Student: The target is a dynein light chain from Vitrella brassicaformis. Its site spans strands, flanking helical residues and loops.

Target sequence: MSDIDEEETEKKVLLPPMSIRYCDLPAELLHQAQVYAHEAMEAHKLEKDIATAIKKRCDEDLAFNTGGKGAWQCIVGKSFGMSITYDAKWIAFFDVIPAEKTVLLFRSQR

Starting minibinder: GLSILIEFAPGSAANLDFPELDEDVDIEEFIKDIIEMIAELFGFTNVVIDVDLDNEEVYVEYIDEDGNTEIANVEIDLN

Computed backbone of the complex, before any changes:
Amino acid sequence: MSDIDEEETEKKVLLPPMSIRYCDLPAELLHQAQVYAHEAMEAHKLEKDIATAIKKRCDEDLAFNTGGKGAWQCIVGKSFGMSITYDAKWIAFFDVIPAEKTVLLFRSQR
Amino acid sequence: GLSILIEFAPGSAANLDFPELDEDVDIEEFIKDIIEMIAELFGFTNVVIDVDLDNEEVYVEYIDEDGNTEIANVEIDLN
């Protein structure tokens, strides 16, 4: 008799629509970065405050820092491209659609 | 370490932190390189940068995508 598997669903609770342009983070870290971005945009209107809030939470999160020593960099703006790439690892580049903002988040190798 | 917070004309900002810079890094040149890189991400041109490390002041002028000359707000911290 086969059991009916309970569907393992990762619920994307409380996230607005987002578009992922590029990501080389594990899925759990990407989701957490999106949560941080959403919460920062709810708490702040100015892009400098949003970028600061996202970066701070990533720097404080042990899961974001297990792959080696580094600091997280955060860039927030309206509609920008990554045609000039910084040579770094662990990059998340995504849009938060209702906020009309783009986030580039990465860990510096230096 | 070095922290840089840049606010370009409405809608663009970067918060950057470099806590473990090598001892031999030229801090002024590094700041200029970083700001030029961020300006390029946003498509800004004619970037002019003047760094005053003694006063922790940075002057940044650029031309935005609409062709307007703008001045960025830049805060640095050398702790």
């Amino acid at each position: 008799m086969s059991d009916i598997d309970e569907e393992e669903t990762e619920k994307k609770v409380l996230l607005p629509p987002m578009s992922i342009r590029y990501c080389d983070l594990p899925a759990e870290l990407l989701h957490q970065a999106q949560v941080y971005a959403h919460e920062a945009m709810e708490a702040h209107k100015l892009e400098k405050d949003i970028a600061t809030a996202i970066k701070k939470r990533c720097d404080e999160d042990l899961a974001f820092n297990t792959g080696g020593k580094g600091a997280w960099q955060c860039i927030v703006g309206k509609s920008f491209g990554m045609s000039i790439t910084y040579d770094a690892k662990w990059i998340a580049f995504f849009d938060v659609i209702p906020a009309e903002k783009t986030v580039l988040l990465f860990r510096s190798q230096r | 370490g070095l922290s840089i917070l840049i606010e370009f004309a409405p809608g663009s900002a970067a918060n950057l932190d470099f806590p473990e810079l090598d001892e031999d890094v030229d801090i002024e040149e590094f700041i200029k390189d970083i700001i030029e890189m961020i300006a390029e991400l946003f498509g800004f041109t004619n970037v002019v940068i003047d760094v005053d490390l003694d006063n922790e002041e940075v002057y940044v002028e650029y031309i935005d995508e609409d062709g307007n000359t703008e001045i960025a707000n830049v805060e640095i911290d050398l702790n």

How do they meet?

Tutor: Every structure and outcome here is computed rather than measured. The binder's second strand pairs its backbone with target C74, V76 and K78, while its first helix covers target I75, F80 and M82. Each mutant is compared with the template, the best binder so far.

Student: What about L to K at position 16 with E to L at position 20?

Tutor: It comes out far behind in the prediction. In the template, strand residue L16 rests on target Q73 and loop residue E20 grazes target K69. The mutant has no reliable placement, so contacts cannot assign blame.

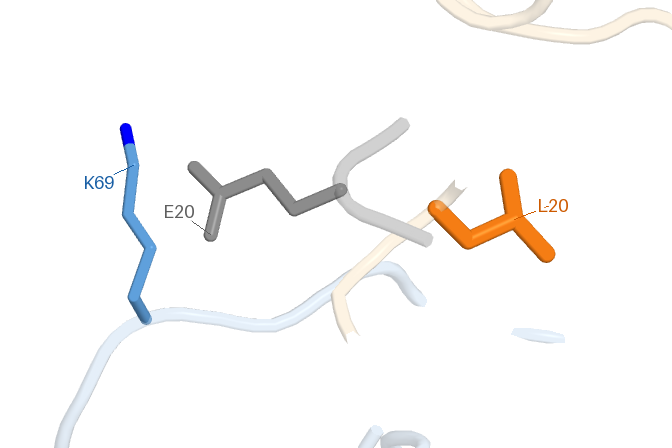
E to L at position 20, overlaid on the template pose near target K69, with old side chain gray, new orange and target blue. These views use one predicted model apiece and draw its polar contacts as dashes; the text follows the consensus of the predictions, so the two can differ.

Student: And L to Y at position 16 with L to I at position 41?

Tutor: Predicted binding is far worse. The changes replace leucines that touch target Q73 and, from the binder's helix, target M82. Shape may matter, but no trustworthy pose emerges.

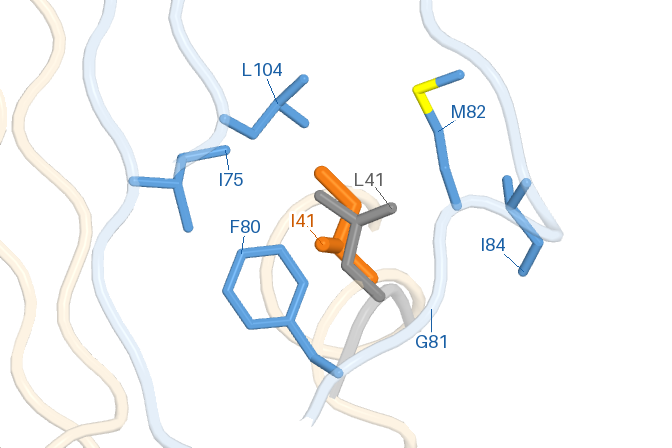
L to I at position 41, overlaid on the template pose near target M82.

Student: P to E at position 19?

Tutor: It underperforms badly in silico. This loop proline lies against target A71, and with glutamate the docking becomes uncertain. Proline's rigidity or nonpolar ring may be needed.

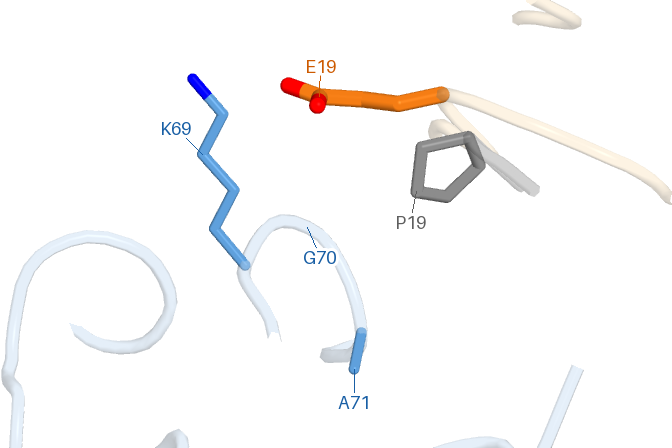
P to E at position 19, with target K69, G70 and A71.

Student: N to F at position 15?

Tutor: This is expected to be a weaker binder. Strand residue N15 nestles against target A51, T52 and K55, hydrogen bonding to T52. Of these, phenylalanine retains only K55, and the pose shifts, suggesting the ring is too bulky.

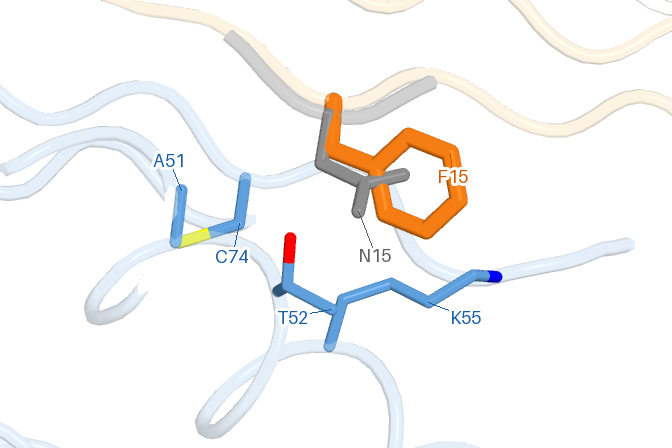
N to F at position 15, with target A51, T52 and K55.

Student: L to N at position 41?

Tutor: The prediction is about level. Asparagine trades packing on target M82 for contact with target S83, including a hydrogen bond to its backbone, perhaps an even exchange. The template keeps leucine.

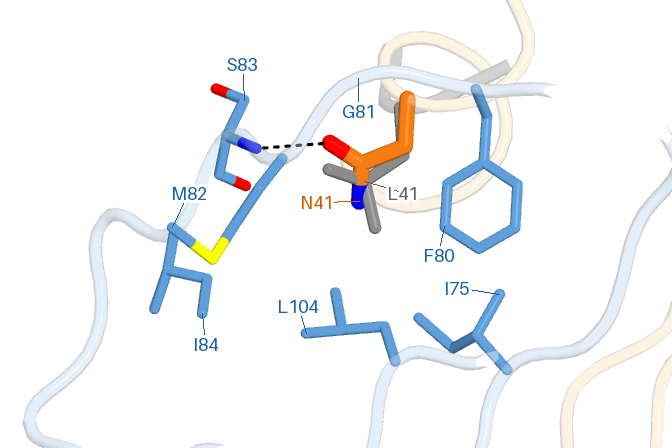
L to N at position 41, with target M82 and S83.

Student: L to Q at position 16?

Tutor: It falls far behind in the prediction, with no dependable pose. Replacing the leucine beside target Q73 is thus costly by itself, possibly because its nonpolar shape helps seat the strand.

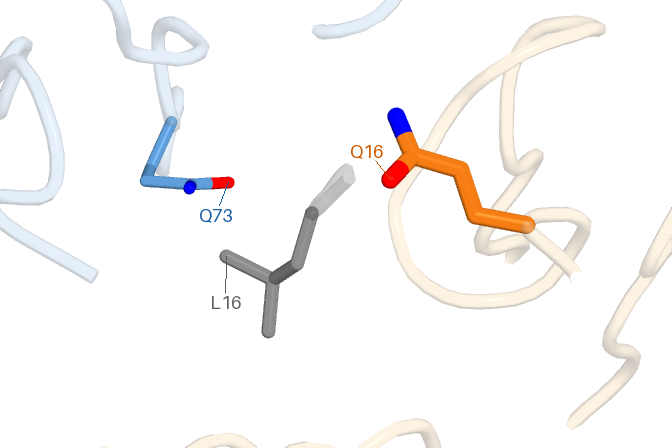
L to Q at position 16, overlaid on the template pose near target Q73.

Student: D to M at position 17 with F to R at position 18?

Tutor: A much weaker binder is expected. On the strand, D17 forms a salt bridge with target K55, which methionine cannot make, and F18 brushes target Q73 and Y86. The mutant's placement is unresolved, as is each change's share.

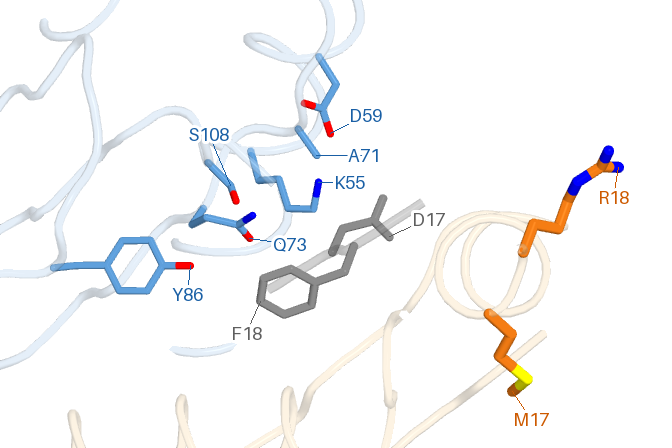
D to M at position 17 and F to R at position 18, overlaid on the template pose near target K55 and Q73.

Student: S to T at position 12, D to N at position 17 and M to H at position 37?

Tutor: Together they underperform heavily in silico, without a credible pose. Strand residue S12 and helix residue M37 only skim the target, so losing D17's charge is a plausible but unisolated cause.

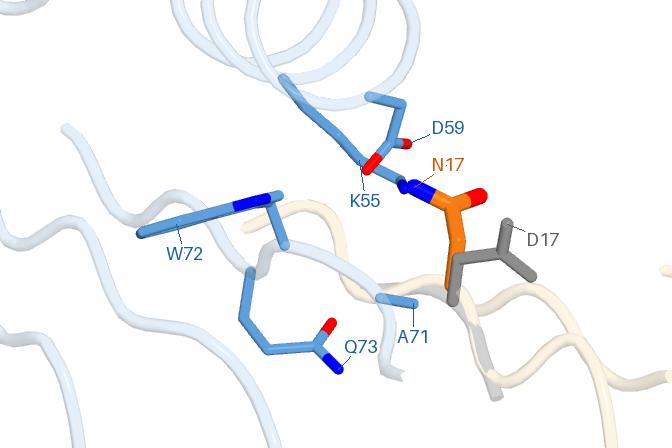
D to N at position 17, overlaid on the template pose near target K55 and D59.

Student: P to N at position 10?

Tutor: It comes out far ahead in the prediction and becomes the template. Neither loop residue touches the target steadily. However, binder S12 replaces G11 in hydrogen bonding to target K78's backbone, and binder L41 gains a backbone bond with target G81. Removing proline may let the chain settle better.

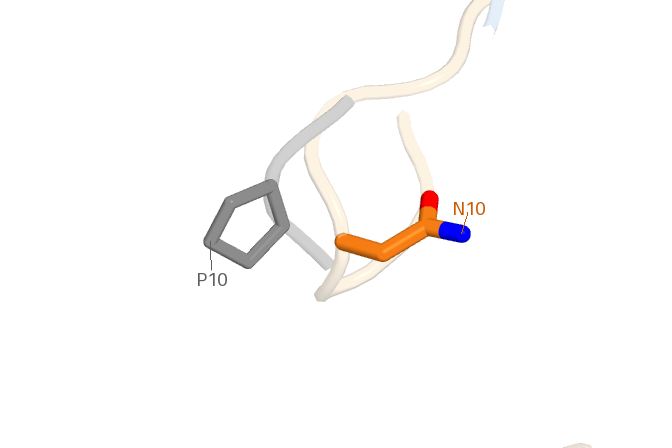
P to N at position 10, with no target residue close enough to draw.

Student: A to S at position 13, N to E at position 15 and V to P at position 47?

Tutor: This mutant is predicted to bind worse. It docks differently, with binder positions 13 and 15 pairing with target T85 and S83 instead of V76 and C74. Loop position 47 has no steady contact either way, and no single change can be blamed.

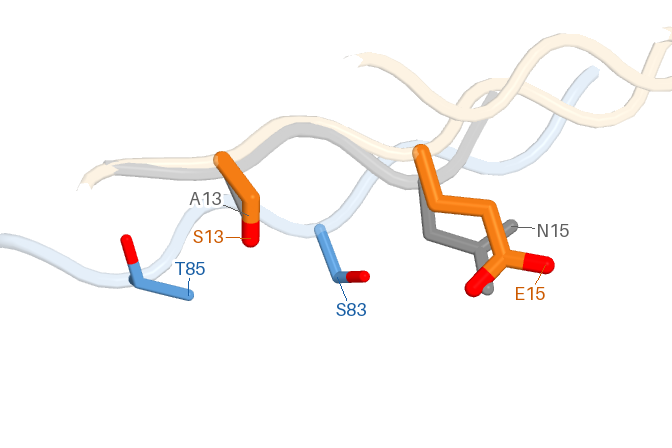
A to S at position 13 and N to E at position 15, with the template overlaid on the new pose near target S83 and T85.

Student: E to S at position 7 with I to V at position 38?

Tutor: The pair underperforms in silico. The binder's first strand loses a salt bridge to target K48, and in its helix valine hardly reaches target I75. Both replacements may be too short.

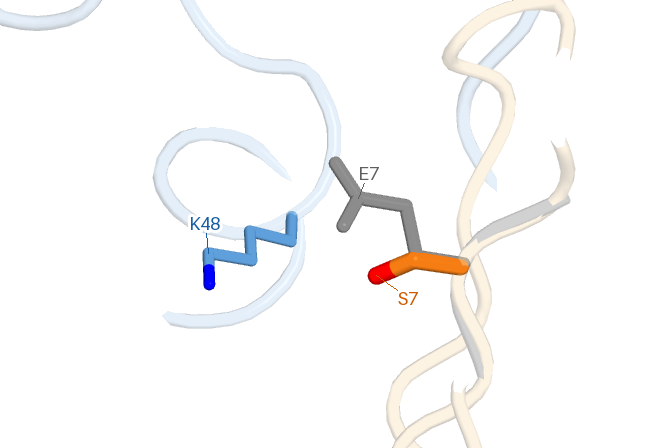
E to S at position 7, with target K48.

Student: N to L at position 15 with E to K at position 65?

Tutor: This is expected to be a stronger binder, and both changes carry forward. Leucine gives up the hydrogen bond to target T52 but still fits against A51, T52 and K55, whose nonpolar parts probably suit it. Binder loop residue K65 grazes target S79, and binder L5 and N10 gain packing on target K48 and K78. Neither change earns sole credit.

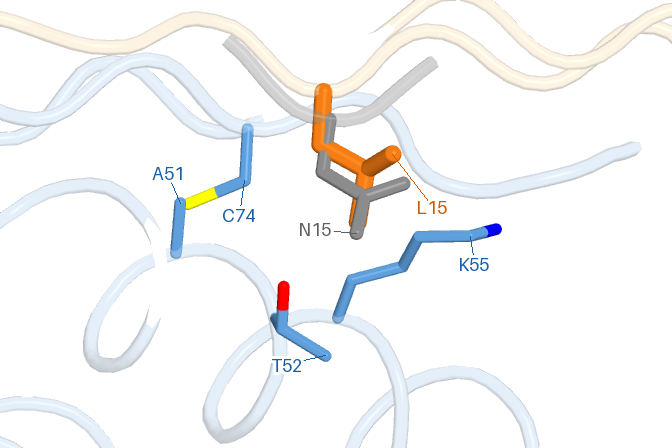
N to L at position 15, with target A51, T52 and K55.

Student: L to M at position 15, F to H at position 18 and F to L at position 42?

Tutor: They come out far behind in the prediction. Binder M15 keeps its partners, H18 touches only lightly, and helix residue L42 still meets target I75 and F80. Yet hydrogen bonds to target K78 and G81 vanish elsewhere, suggesting a looser fit overall.

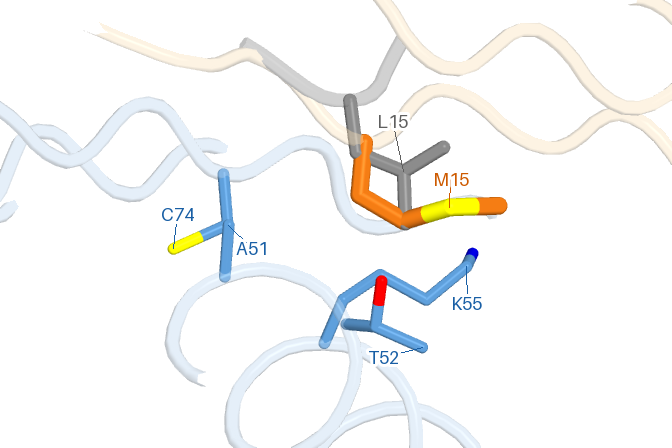
L to M at position 15, with target A51, T52 and K55.

Student: A to S at position 13 alone?

Tutor: It is predicted to bind worse. Serine keeps alanine's contacts with target E47, K48 and V76 and adds a hydrogen bond to K48's backbone, but binder L5 loses contact with K48. The hydroxyl may crowd a tight spot.

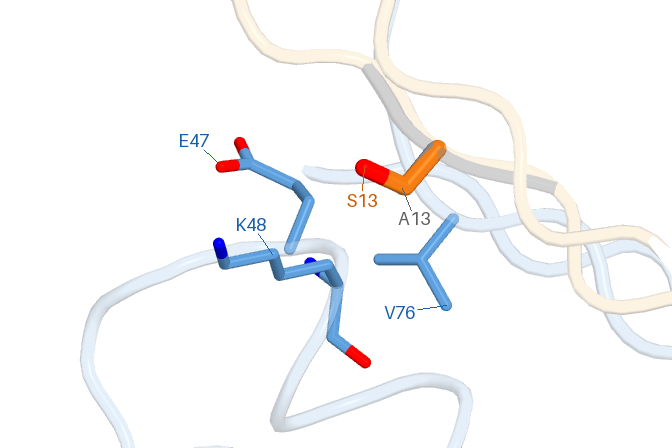
A to S at position 13, with target E47, K48 and V76.

Student: M to R at position 37?

Tutor: It performs about the same in silico, so the template stays. The side chain moves from target Y86 to T85, while binder I38 loses its packing on target I75.

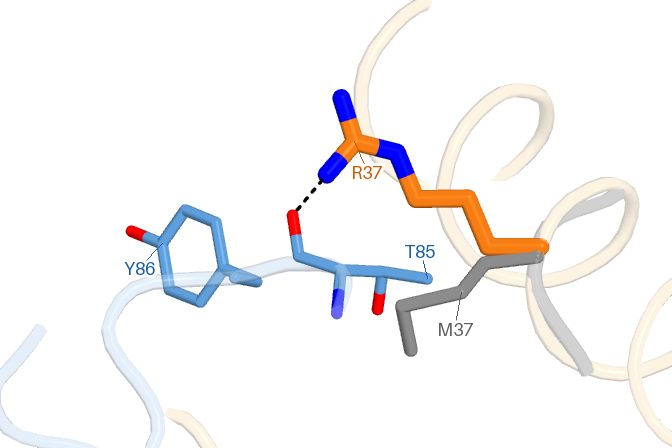
M to R at position 37, with target T85 and Y86.

Student: A to D at position 13 with E to R at position 20?

Tutor: That is expected to be a far weaker binder. The pose changes, with binder D13 pairing with target T85 and R20 lying on target K78. Aspartate may be repelled by target E47, and arginine forfeits the salt bridge that template E20 now makes with target K69.

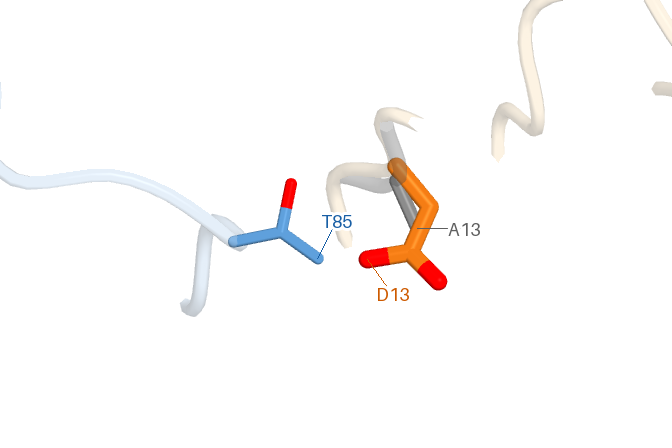
A to D at position 13, with the template overlaid on the new pose near target T85.

Student: E to Y at position 20, M to R at position 37 and L to M at position 41?

Tutor: This mutant outperforms the template in silico, and all three changes stay. Binder Y20 trades the salt bridge for packing on target K69, G70 and R110, plus a backbone bond to R110. Binder F18, L21 and F30 also gather around R110. Position 41 turns from target M82 and S83 to the nonpolar I75 and L104. Since binder R37 only brushes target Y86 and is neutral alone, the other changes probably matter more.

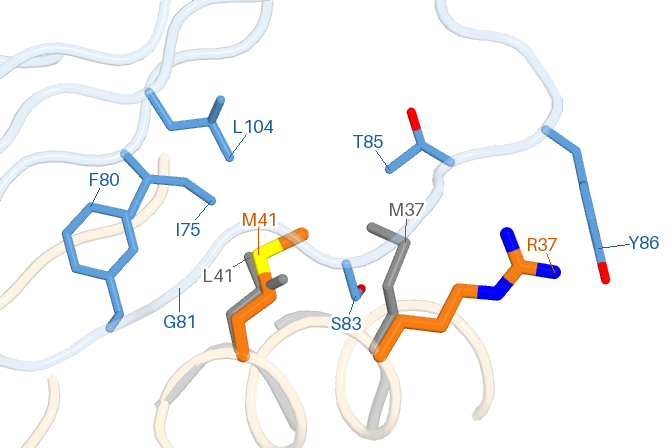
L to M at position 41 and M to R at position 37, with target I75, Y86 and L104.

Student: S to A at position 12?

Tutor: It comes out behind in the prediction. Alanine lacks the hydroxyl that bonds to target K78's backbone, and binder K65 loses a hydrogen bond it now makes to target S79. New packing elsewhere apparently fails to compensate.

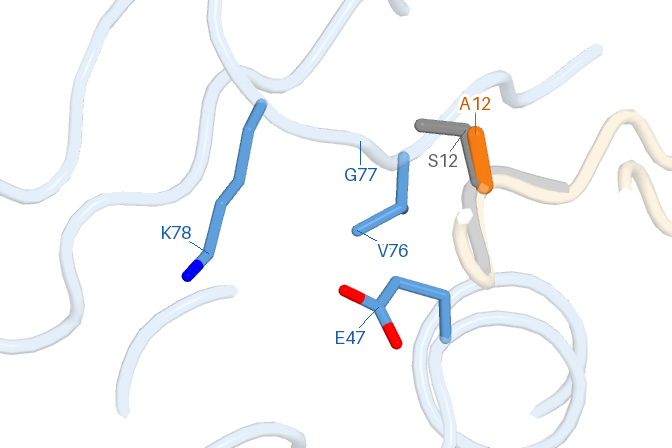
S to A at position 12, with target V76, G77 and K78.

Student: Which design is best overall?

Tutor: The current template, predicted to bind far better than the start. It carries the new residues N10, L15, Y20, R37, M41 and K65.

Final sequence: GLSILIEFANGSAALLDFPYLDEDVDIEEFIKDIIERIAEMFGFTNVVIDVDLDNEEVYVEYIDKDGNTEIANVEIDLN

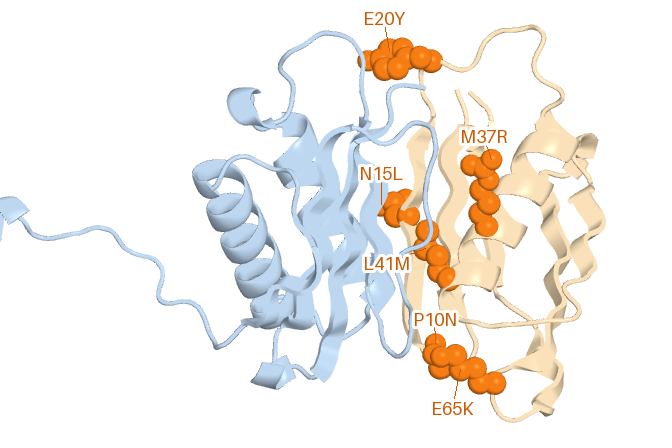
The final complex, with target pale blue, binder pale orange and side chains that differ from the start as orange spheres.

Student: What does this target want from a binder?

Tutor: The predictions favor a strand paired with target C74 and V76, preceded by asparagine rather than proline at binder position 10. Along it, they favor serine's hydroxyl at 12, a small alanine at 13, leucine at 16, and probably leucine at 15 and an acid at 17 facing target K55. Proline suits the loop at 19.

With less certainty about each residue's share, they favor binder E7 near target K48, Y20 against target R110, and nonpolar M41 and F42 over target I75, although position 41 also tolerates asparagine. They argue against a bulky ring at 15, polar replacements at 13 or 16, and shortening the side chains at 7 and 38 together.